# A minibinder against RimM

The target is ribosome maturation factor RimM from Gammaproteobacteria.

Target sequence: MDTVALGYVSGVYGVKGQVKIFSFTDPREAIFEYQPWLLGSEMKAVEVTGGRRQGKTLIASLPGVETPEQAREFLQAEIAVARAQLPEAGDDSYYWADLVGLEVLTTAGVPLGRIARMVATGANDVMVVRGEPDGRERLVPFVVGHFVTRVDLAAGVLEVEWDPED

Starting binder: SQEEREISHMMELLEPLLRHIDRRIQRVERAKKAAEEAGADQDYVEELQEDIDMLKFVFNNVANFYMMLARELAALQQ

Folding the sequences together gives this model.
Amino acid sequence: MDTVALGYVSGVYGVKGQVKIFSFTDPREAIFEYQPWLLGSEMKAVEVTGGRRQGKTLIASLPGVETPEQAREFLQAEIAVARAQLPEAGDDSYYWADLVGLEVLTTAGVPLGRIARMVATGANDVMVVRGEPDGRERLVPFVVGHFVTRVDLAAGVLEVEWDPED
Amino acid sequence: SQEEREISHMMELLEPLLRHIDRRIQRVERAKKAAEEAGADQDYVEELQEDIDMLKFVFNNVANFYMMLARELAALQQ
Repeated sequence: MDTVALGYVSGVYGVKGQVKIFSFTDPREAIFEYQPWLLGSEMKAVEVTGGRRQGKTLIASLPGVETPEQAREFLQAEIAVARAQLPEAGDDSYYWADLVGLEVLTTAGVPLGRIARMVATGANDVMVVRGEPDGRERLVPFVVGHFVTRVDLAAGVLEVEWDPED
Repeated sequence: SQEEREISHMMELLEPLLRHIDRRIQRVERAKKAAEEAGADQDYVEELQEDIDMLKFVFNNVANFYMMLARELAALQQ
């Protein structure tokens, strides 16, 4: 099954065994729109109910989990969904063909090179960035909000949080 | 073989990425510790922890991919 990781169980909430969710989606609540969740290394299919945002925290009830002790067993469990449940590239998504060839700059304006190709590593795509003039390649994760700070297709530029001396 | 060379090359590219992510995790962990010692707002400290969690998630995914390639390479060399 082709799956995509959307988040993980980050904590236990309350006395009735609810869990805190760290979501990689944007907006973070969108994780609740994709069902079923494939939970943990066993990829157990789970239909989640009662998912909500409470302040900065996402809270969910897992079927059959009614105590903090039971909830604790799910700490750090990956939340994945079948790739087919995700919308095809559209708003807030990018085709690989649109990314290849973009100039990659750090947030300080330092050029790292151009995207030569994309590599799928499972949950995250990785950009192969080829530096000029030597053609040396480096990998930069395509993770918006943490590594990729801006994508500007019209300008042909992608900006990353990256220390070039690393 | 061509396949073996491609796998080996990708593994060579992944190694500096793993080191880069690990160094960034260490920097954010130090920043979190400094913020805690300075009595910074708890919301800010929690944001740093969430960044650490995401970076570790990315590290683990890349490491798993690397290990998959290593197993594939070993199988091809038998």

All structures and binding outcomes here are computed, and none has been tested experimentally.

## The target's strands and acidic tail

Change: H9Y/E50Q. Predicted effect on the binder's hold on the target: tighter. On binder helix 1, H9 only grazes target E137, whereas the longer tyrosine hydrogen-bonds to it. On helix 2, Q50 rests against target F22 as the glutamate did. The new bond may explain the gain, though neither mutation is tested alone. This design becomes the parent.

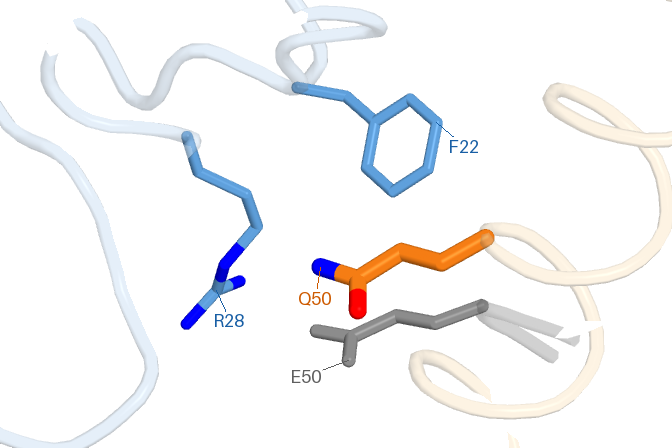
Binder E50Q near target F22 and R28, with the old side chain gray, the new one orange and target residues blue. Dashes in these pictures mark polar contacts in a single prediction; the discussion ignores those that don't recur across predictions.

With R23E/R24L in place, predicted binding is far weaker than for the parent, which is kept. In the parent's helix 1, R23 forms a salt bridge with target D166, and R24 hydrogen-bonds to the backbone of target H146 and E161. The variant cannot be placed reliably, plausibly because glutamate repels the acidic tail and leucine's side chain donates no hydrogen bonds.

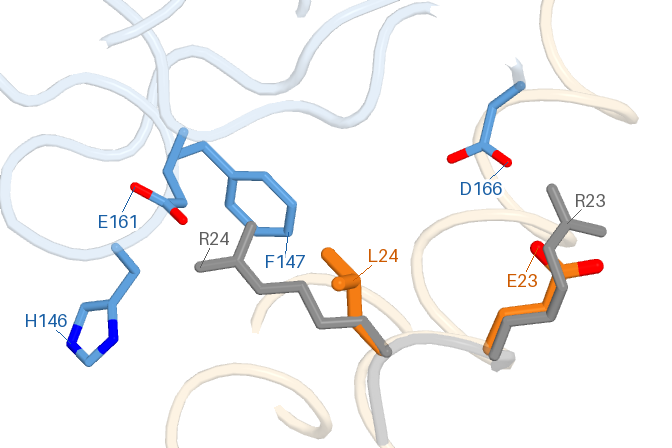
R23E/R24L overlaid on the parent's pose, with target H146, F147, E161 and D166.

## Contacts along both helices

Note on Q50I/N61M: predicted binding goes down, so both are dropped. I50 still touches target F22. On helix 2, however, N61's hydrogen bond to target N124 gives way to a methionine that merely brushes target T121 and A123, suggesting that this loop prefers a polar partner.

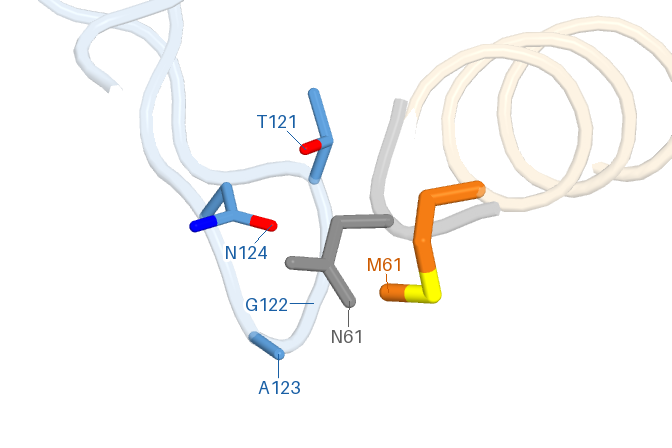
N61M beside target T121, G122, A123 and N124.

Modeled binding under H20F/R23F/E47K is severely impaired, and the parent stays. F20 keeps histidine's contact with target W162 but not its hydrogen bond to target D166. F23 and K47 lose their salt bridges to target D166 and K56, respectively, and the binder shifts. Removing several polar anchors together may be the cause.

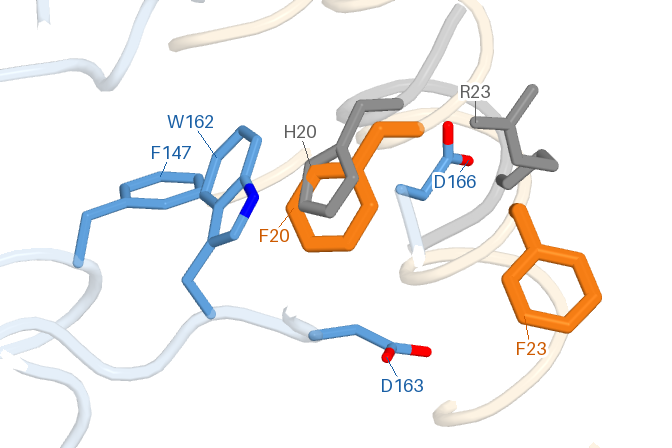
H20F/R23F with target F147, W162, D163 and D166.

We try Q50L/F57L; binding holds steady, per the model, and the parent is unchanged. L50 leaves target F22, and L57 on helix 2 loses phenylalanine's packing against target F24 and A123. The binder's E47 salt bridge and its D53 hydrogen bond to target Y8 also go, while its N61 gains contact with target A123. The contacts do not explain why so much loss is tolerated.

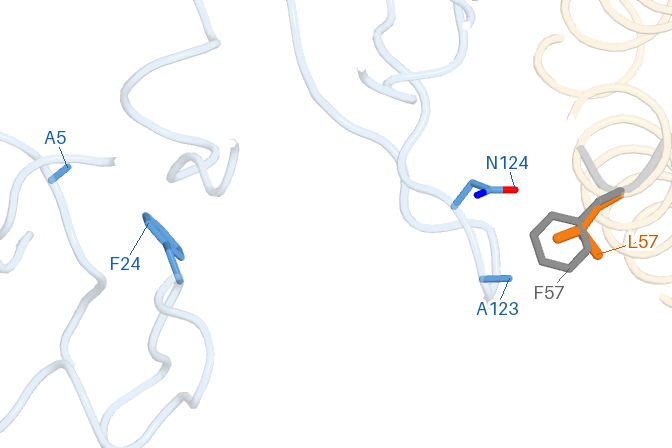
F57L with target A5, F24, A123 and N124.

## The hydrophobic center

Our calculations indicate that L17Y/H20M/M54F disfavors complex formation, and it is set aside. On helix 1, L17 sits against target L139, P141 and W162; tyrosine adds V126 and V140. M20 stays on target W162 but leaves D166, while F54 on helix 2 trades target F22 and F24 for F147. Binder I21, R24 and V58 each lose a contact, so the larger rings may push their neighbors out of place.

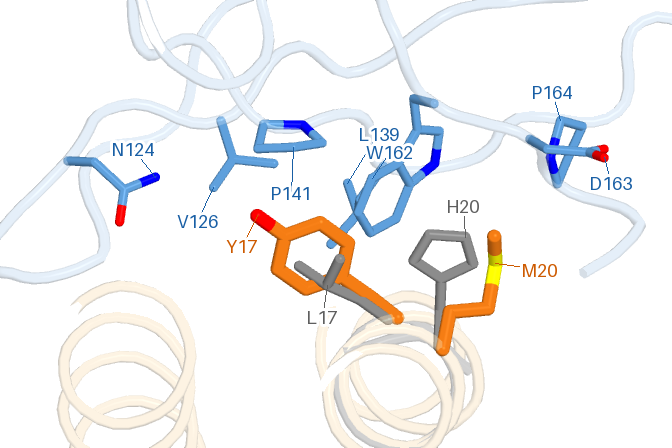
L17Y/H20M with the parent overlaid on the new pose, showing target N124, V126, L139, P141, W162, D163 and P164.

Change: Y9Q/E47I/V58I. Predicted effect on the binder's hold: looser, so the parent remains. Q9 loses the hydrogen bond to target E137, and I47 the salt bridge to target K56. On helix 2, I58 adds target V143 to valine's partners, P141 and F147, but binder I21 slips off target F147 and binder M54 off target F22. The extra packing apparently cannot offset these losses.

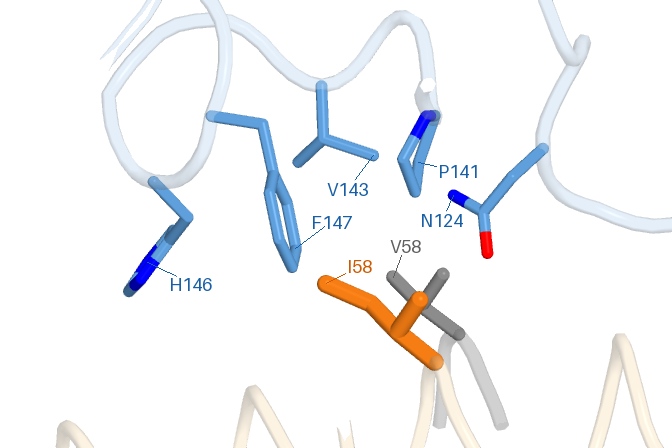
V58I among target N124, P141, V143, H146 and F147.

With V58G/F65R in place, predicted binding is much weaker than for the parent, and both are discarded. Glycine has no side chain to cover target P141 and F147, and can destabilize a helix. Further along helix 2, arginine abandons phenylalanine's contacts with target V119 and T121. The design probably suffers from uncovering both patches, and binder N61 also loses its hydrogen bond.

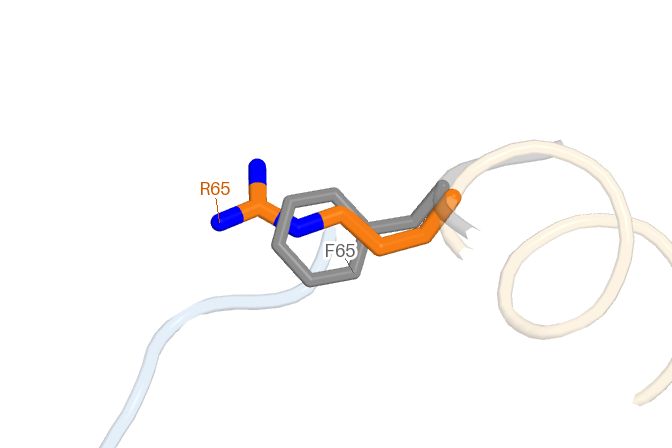
F65R with the parent overlaid on the new pose and no target residue near enough to draw.

## The T121–N124 loop and its surroundings

Note on I21M/E47D/N61D: predicted binding goes up, and this design becomes the parent. M21 on helix 1 keeps isoleucine's contact with target F147, while the shorter D47 hardly reaches target K56. Where N61 bonded only to target N124, D61 hydrogen-bonds to target T121 and N124 and to the backbone of A123 and N124. A carboxylate is well suited to a loop's hydrogen-bond donors, making D61 the likeliest contributor, though it is not isolated.

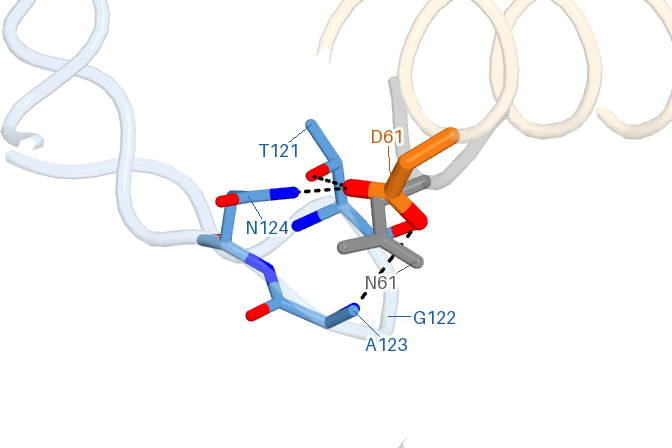
N61D beside target T121, G122, A123 and N124.

Modeled binding under D43Y/D53E is preserved, and neither mutation is adopted. On helix 2, Y43 leaves target K56 and just skims target Q54. E53 gives up aspartate's hydrogen bond to target Y8 and its contact with F22. These contacts appear to matter little.

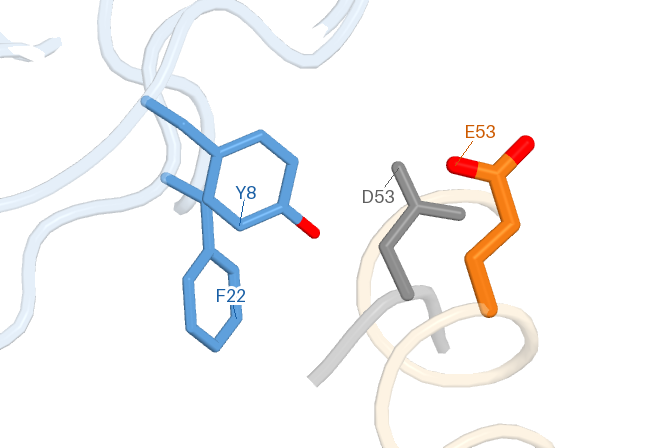
D53E with target Y8 and F22.

We try L17F/M54A; binding drops, per the model, and the parent stands. F17 adds target V140 to leucine's contacts, while A54 keeps target H146 but loses F24. Despite some new packing nearby, binder R24 again loses its bond to the target H146 backbone, and binder V58 leaves target P141. The same losses accompanied Y17, hinting that a ring here crowds the interface.

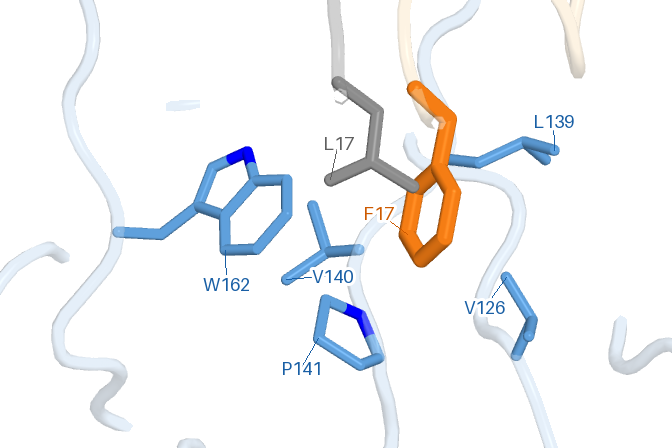
L17F among target V126, L139, V140, P141 and W162.

Our calculations indicate that P16A/Y66H favors complex formation, and it becomes the parent. Neither position touches the target consistently, before or after. Binder M10 gains contact with target L139, while binder R23 loses its salt bridge but stays against target D166. The contacts offer no clear explanation, though replacing a proline inside helix 1 may steady that helix.

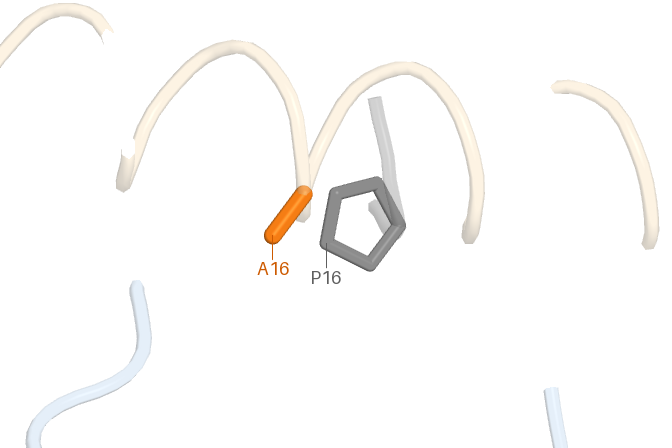
P16A, with no target residue near enough to draw.

Change: R23E/F57S/D61Q. Predicted effect on the binder's hold: far looser, so the parent is retained. E23 leaves target D166, and binder R27 loses its salt bridge there. S57 loses target F24 and A123, and Q61 bonds only to target N124. Since L57 shed the same packing without apparent cost, charge repulsion and the thinner loop network are the stronger suspects.

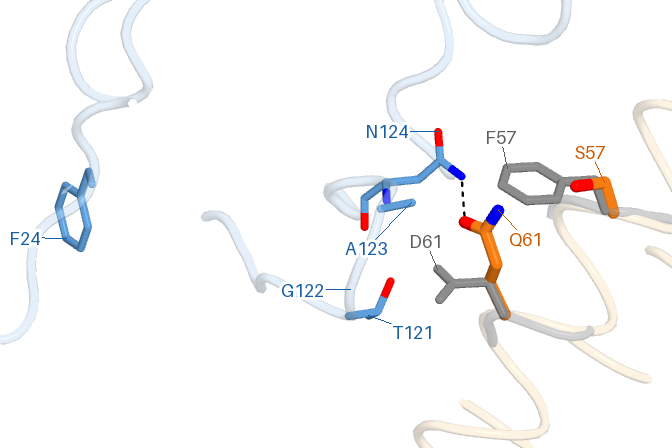
F57S/D61Q with target F24, T121, G122, A123 and N124.

With D43Y/D47N in place, predicted binding is about the same as for the parent, which carries on. Neither position has a lasting target contact in either design. Binder Q50 leaves target F22 and binder D53 leaves target Y8, again suggesting that this edge is forgiving.

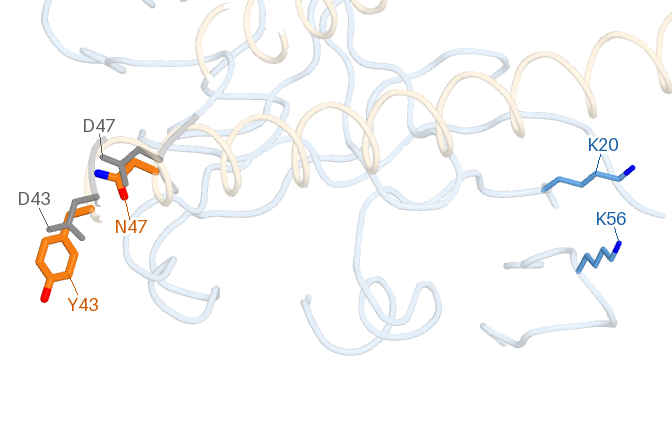
D43Y/D47N with target K20 and K56.

Note on Y9H/D61N: predicted binding goes down sharply, and these reversions are not kept. H9 maintains the hydrogen bond to target E137 this time, but N61 reduces the loop network to its link with target N124. Binder D51 also loses its bond to target H146. This points toward the aspartate's importance, although position 9 may contribute.

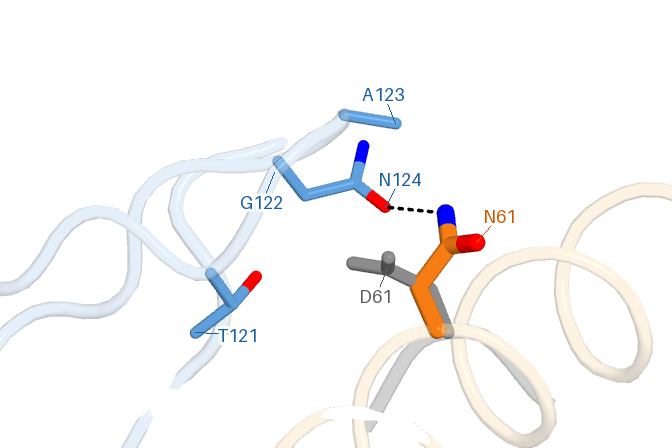
D61N beside target T121, G122, A123 and N124.

## The tail and the interface edges

Modeled binding under R27Q/E46Q is impaired, leaving the parent in place. Position 46 on helix 2 makes no stable contact either way. On helix 1, neutral Q27 loses the salt bridge to target D166. Binder H20 and R23 form bonds to that aspartate instead, apparently without fully compensating, and binder M10 leaves target L139.

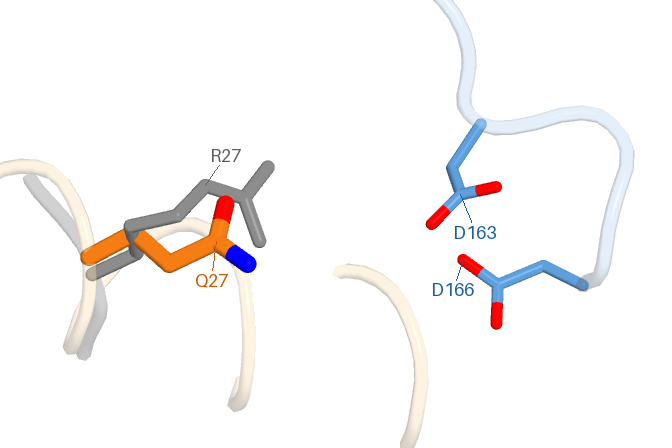
R27Q with target D163 and D166.

We try R27G/E46D/Q50E; binding drops, per the model, and the parent is kept. E50 stays on target F22 and gains a salt bridge to target R28, while D46 remains out of contact. G27 forfeits the bridge to target D166, and binder D51 loses its bond to target H146. Both replacements of R27 accompany a decline, suggesting that its charge matters.

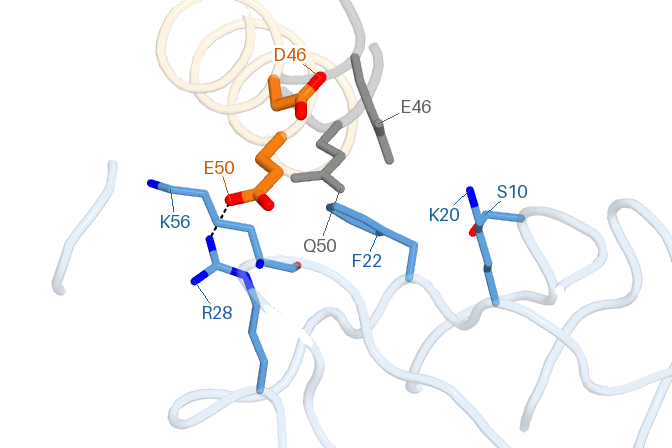
E46D/Q50E with target S10, K20, F22, R28 and K56.

Our calculations indicate that L13F/R24H/D43N strongly disfavors complex formation, and it is not adopted. F13 on helix 1 touches target E137 and L139 as leucine did, and position 43 stays clear of the target. The shorter H24 loses arginine's bonds to the target H146 and E161 backbone, a plausible main cause. Hydrogen bonds from binder Y9 and D51 also disappear.

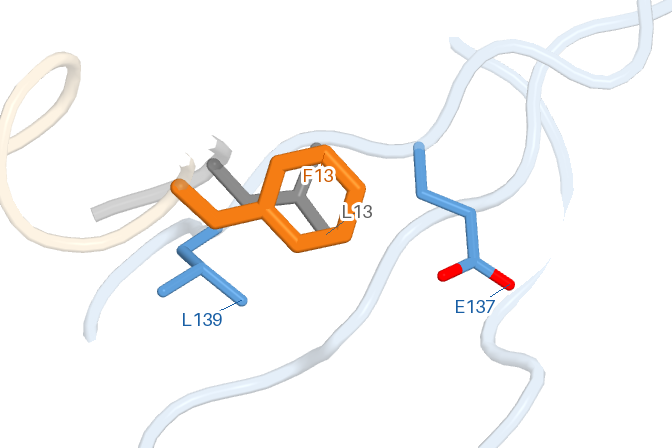
L13F with target E137 and L139.

## What RimM asks of a binder

The best design carries H9Y/P16A/I21M/E47D/E50Q/N61D/Y66H. It is predicted to bind far better than the start, with a confidently modeled interface.

Final binder: SQEEREISYMMELLEALLRHMDRRIQRVERAKKAAEEAGADQDYVEDLQQDIDMLKFVFNDVANFHMMLARELAALQQ

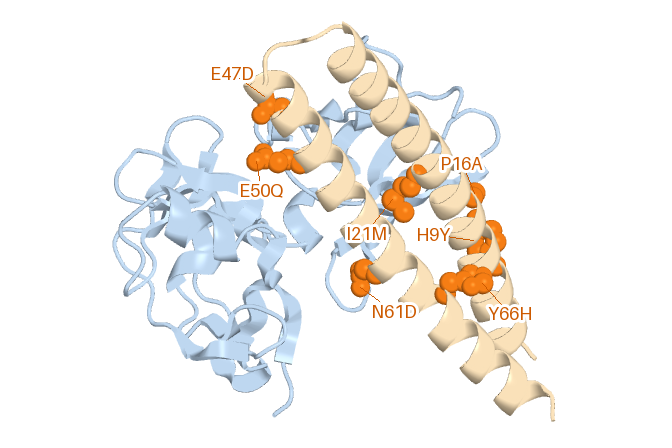
The final complex, with the target pale blue, the binder pale orange and side chains that differ from the start as orange spheres.

These preferences are inferred from combined mutations. The predictions favor a hydrophobic center: binder L13, L14 and L17 on target L139, M21, L55 and V58 on target F147, M54 on target F24, and F65 on target V119 and T121.

Around it, they favor aspartate at binder position 61 for the target's T121–N124 loop, arginine at 24 for the H146 and E161 backbone, and arginine at 27 for D166. Binder Y9 and D51 add hydrogen bonds to target E137 and H146, and alanine may suit position 16 better than proline. Binder positions 43, 47, 50 and 53 look more forgiving, and 57 tolerates leucine.

The predictions argue against glutamate at binder position 23, aromatic rings at 17, stripping the hydrophobic side chains from 58 and 65, and trading the polar anchors for extra packing.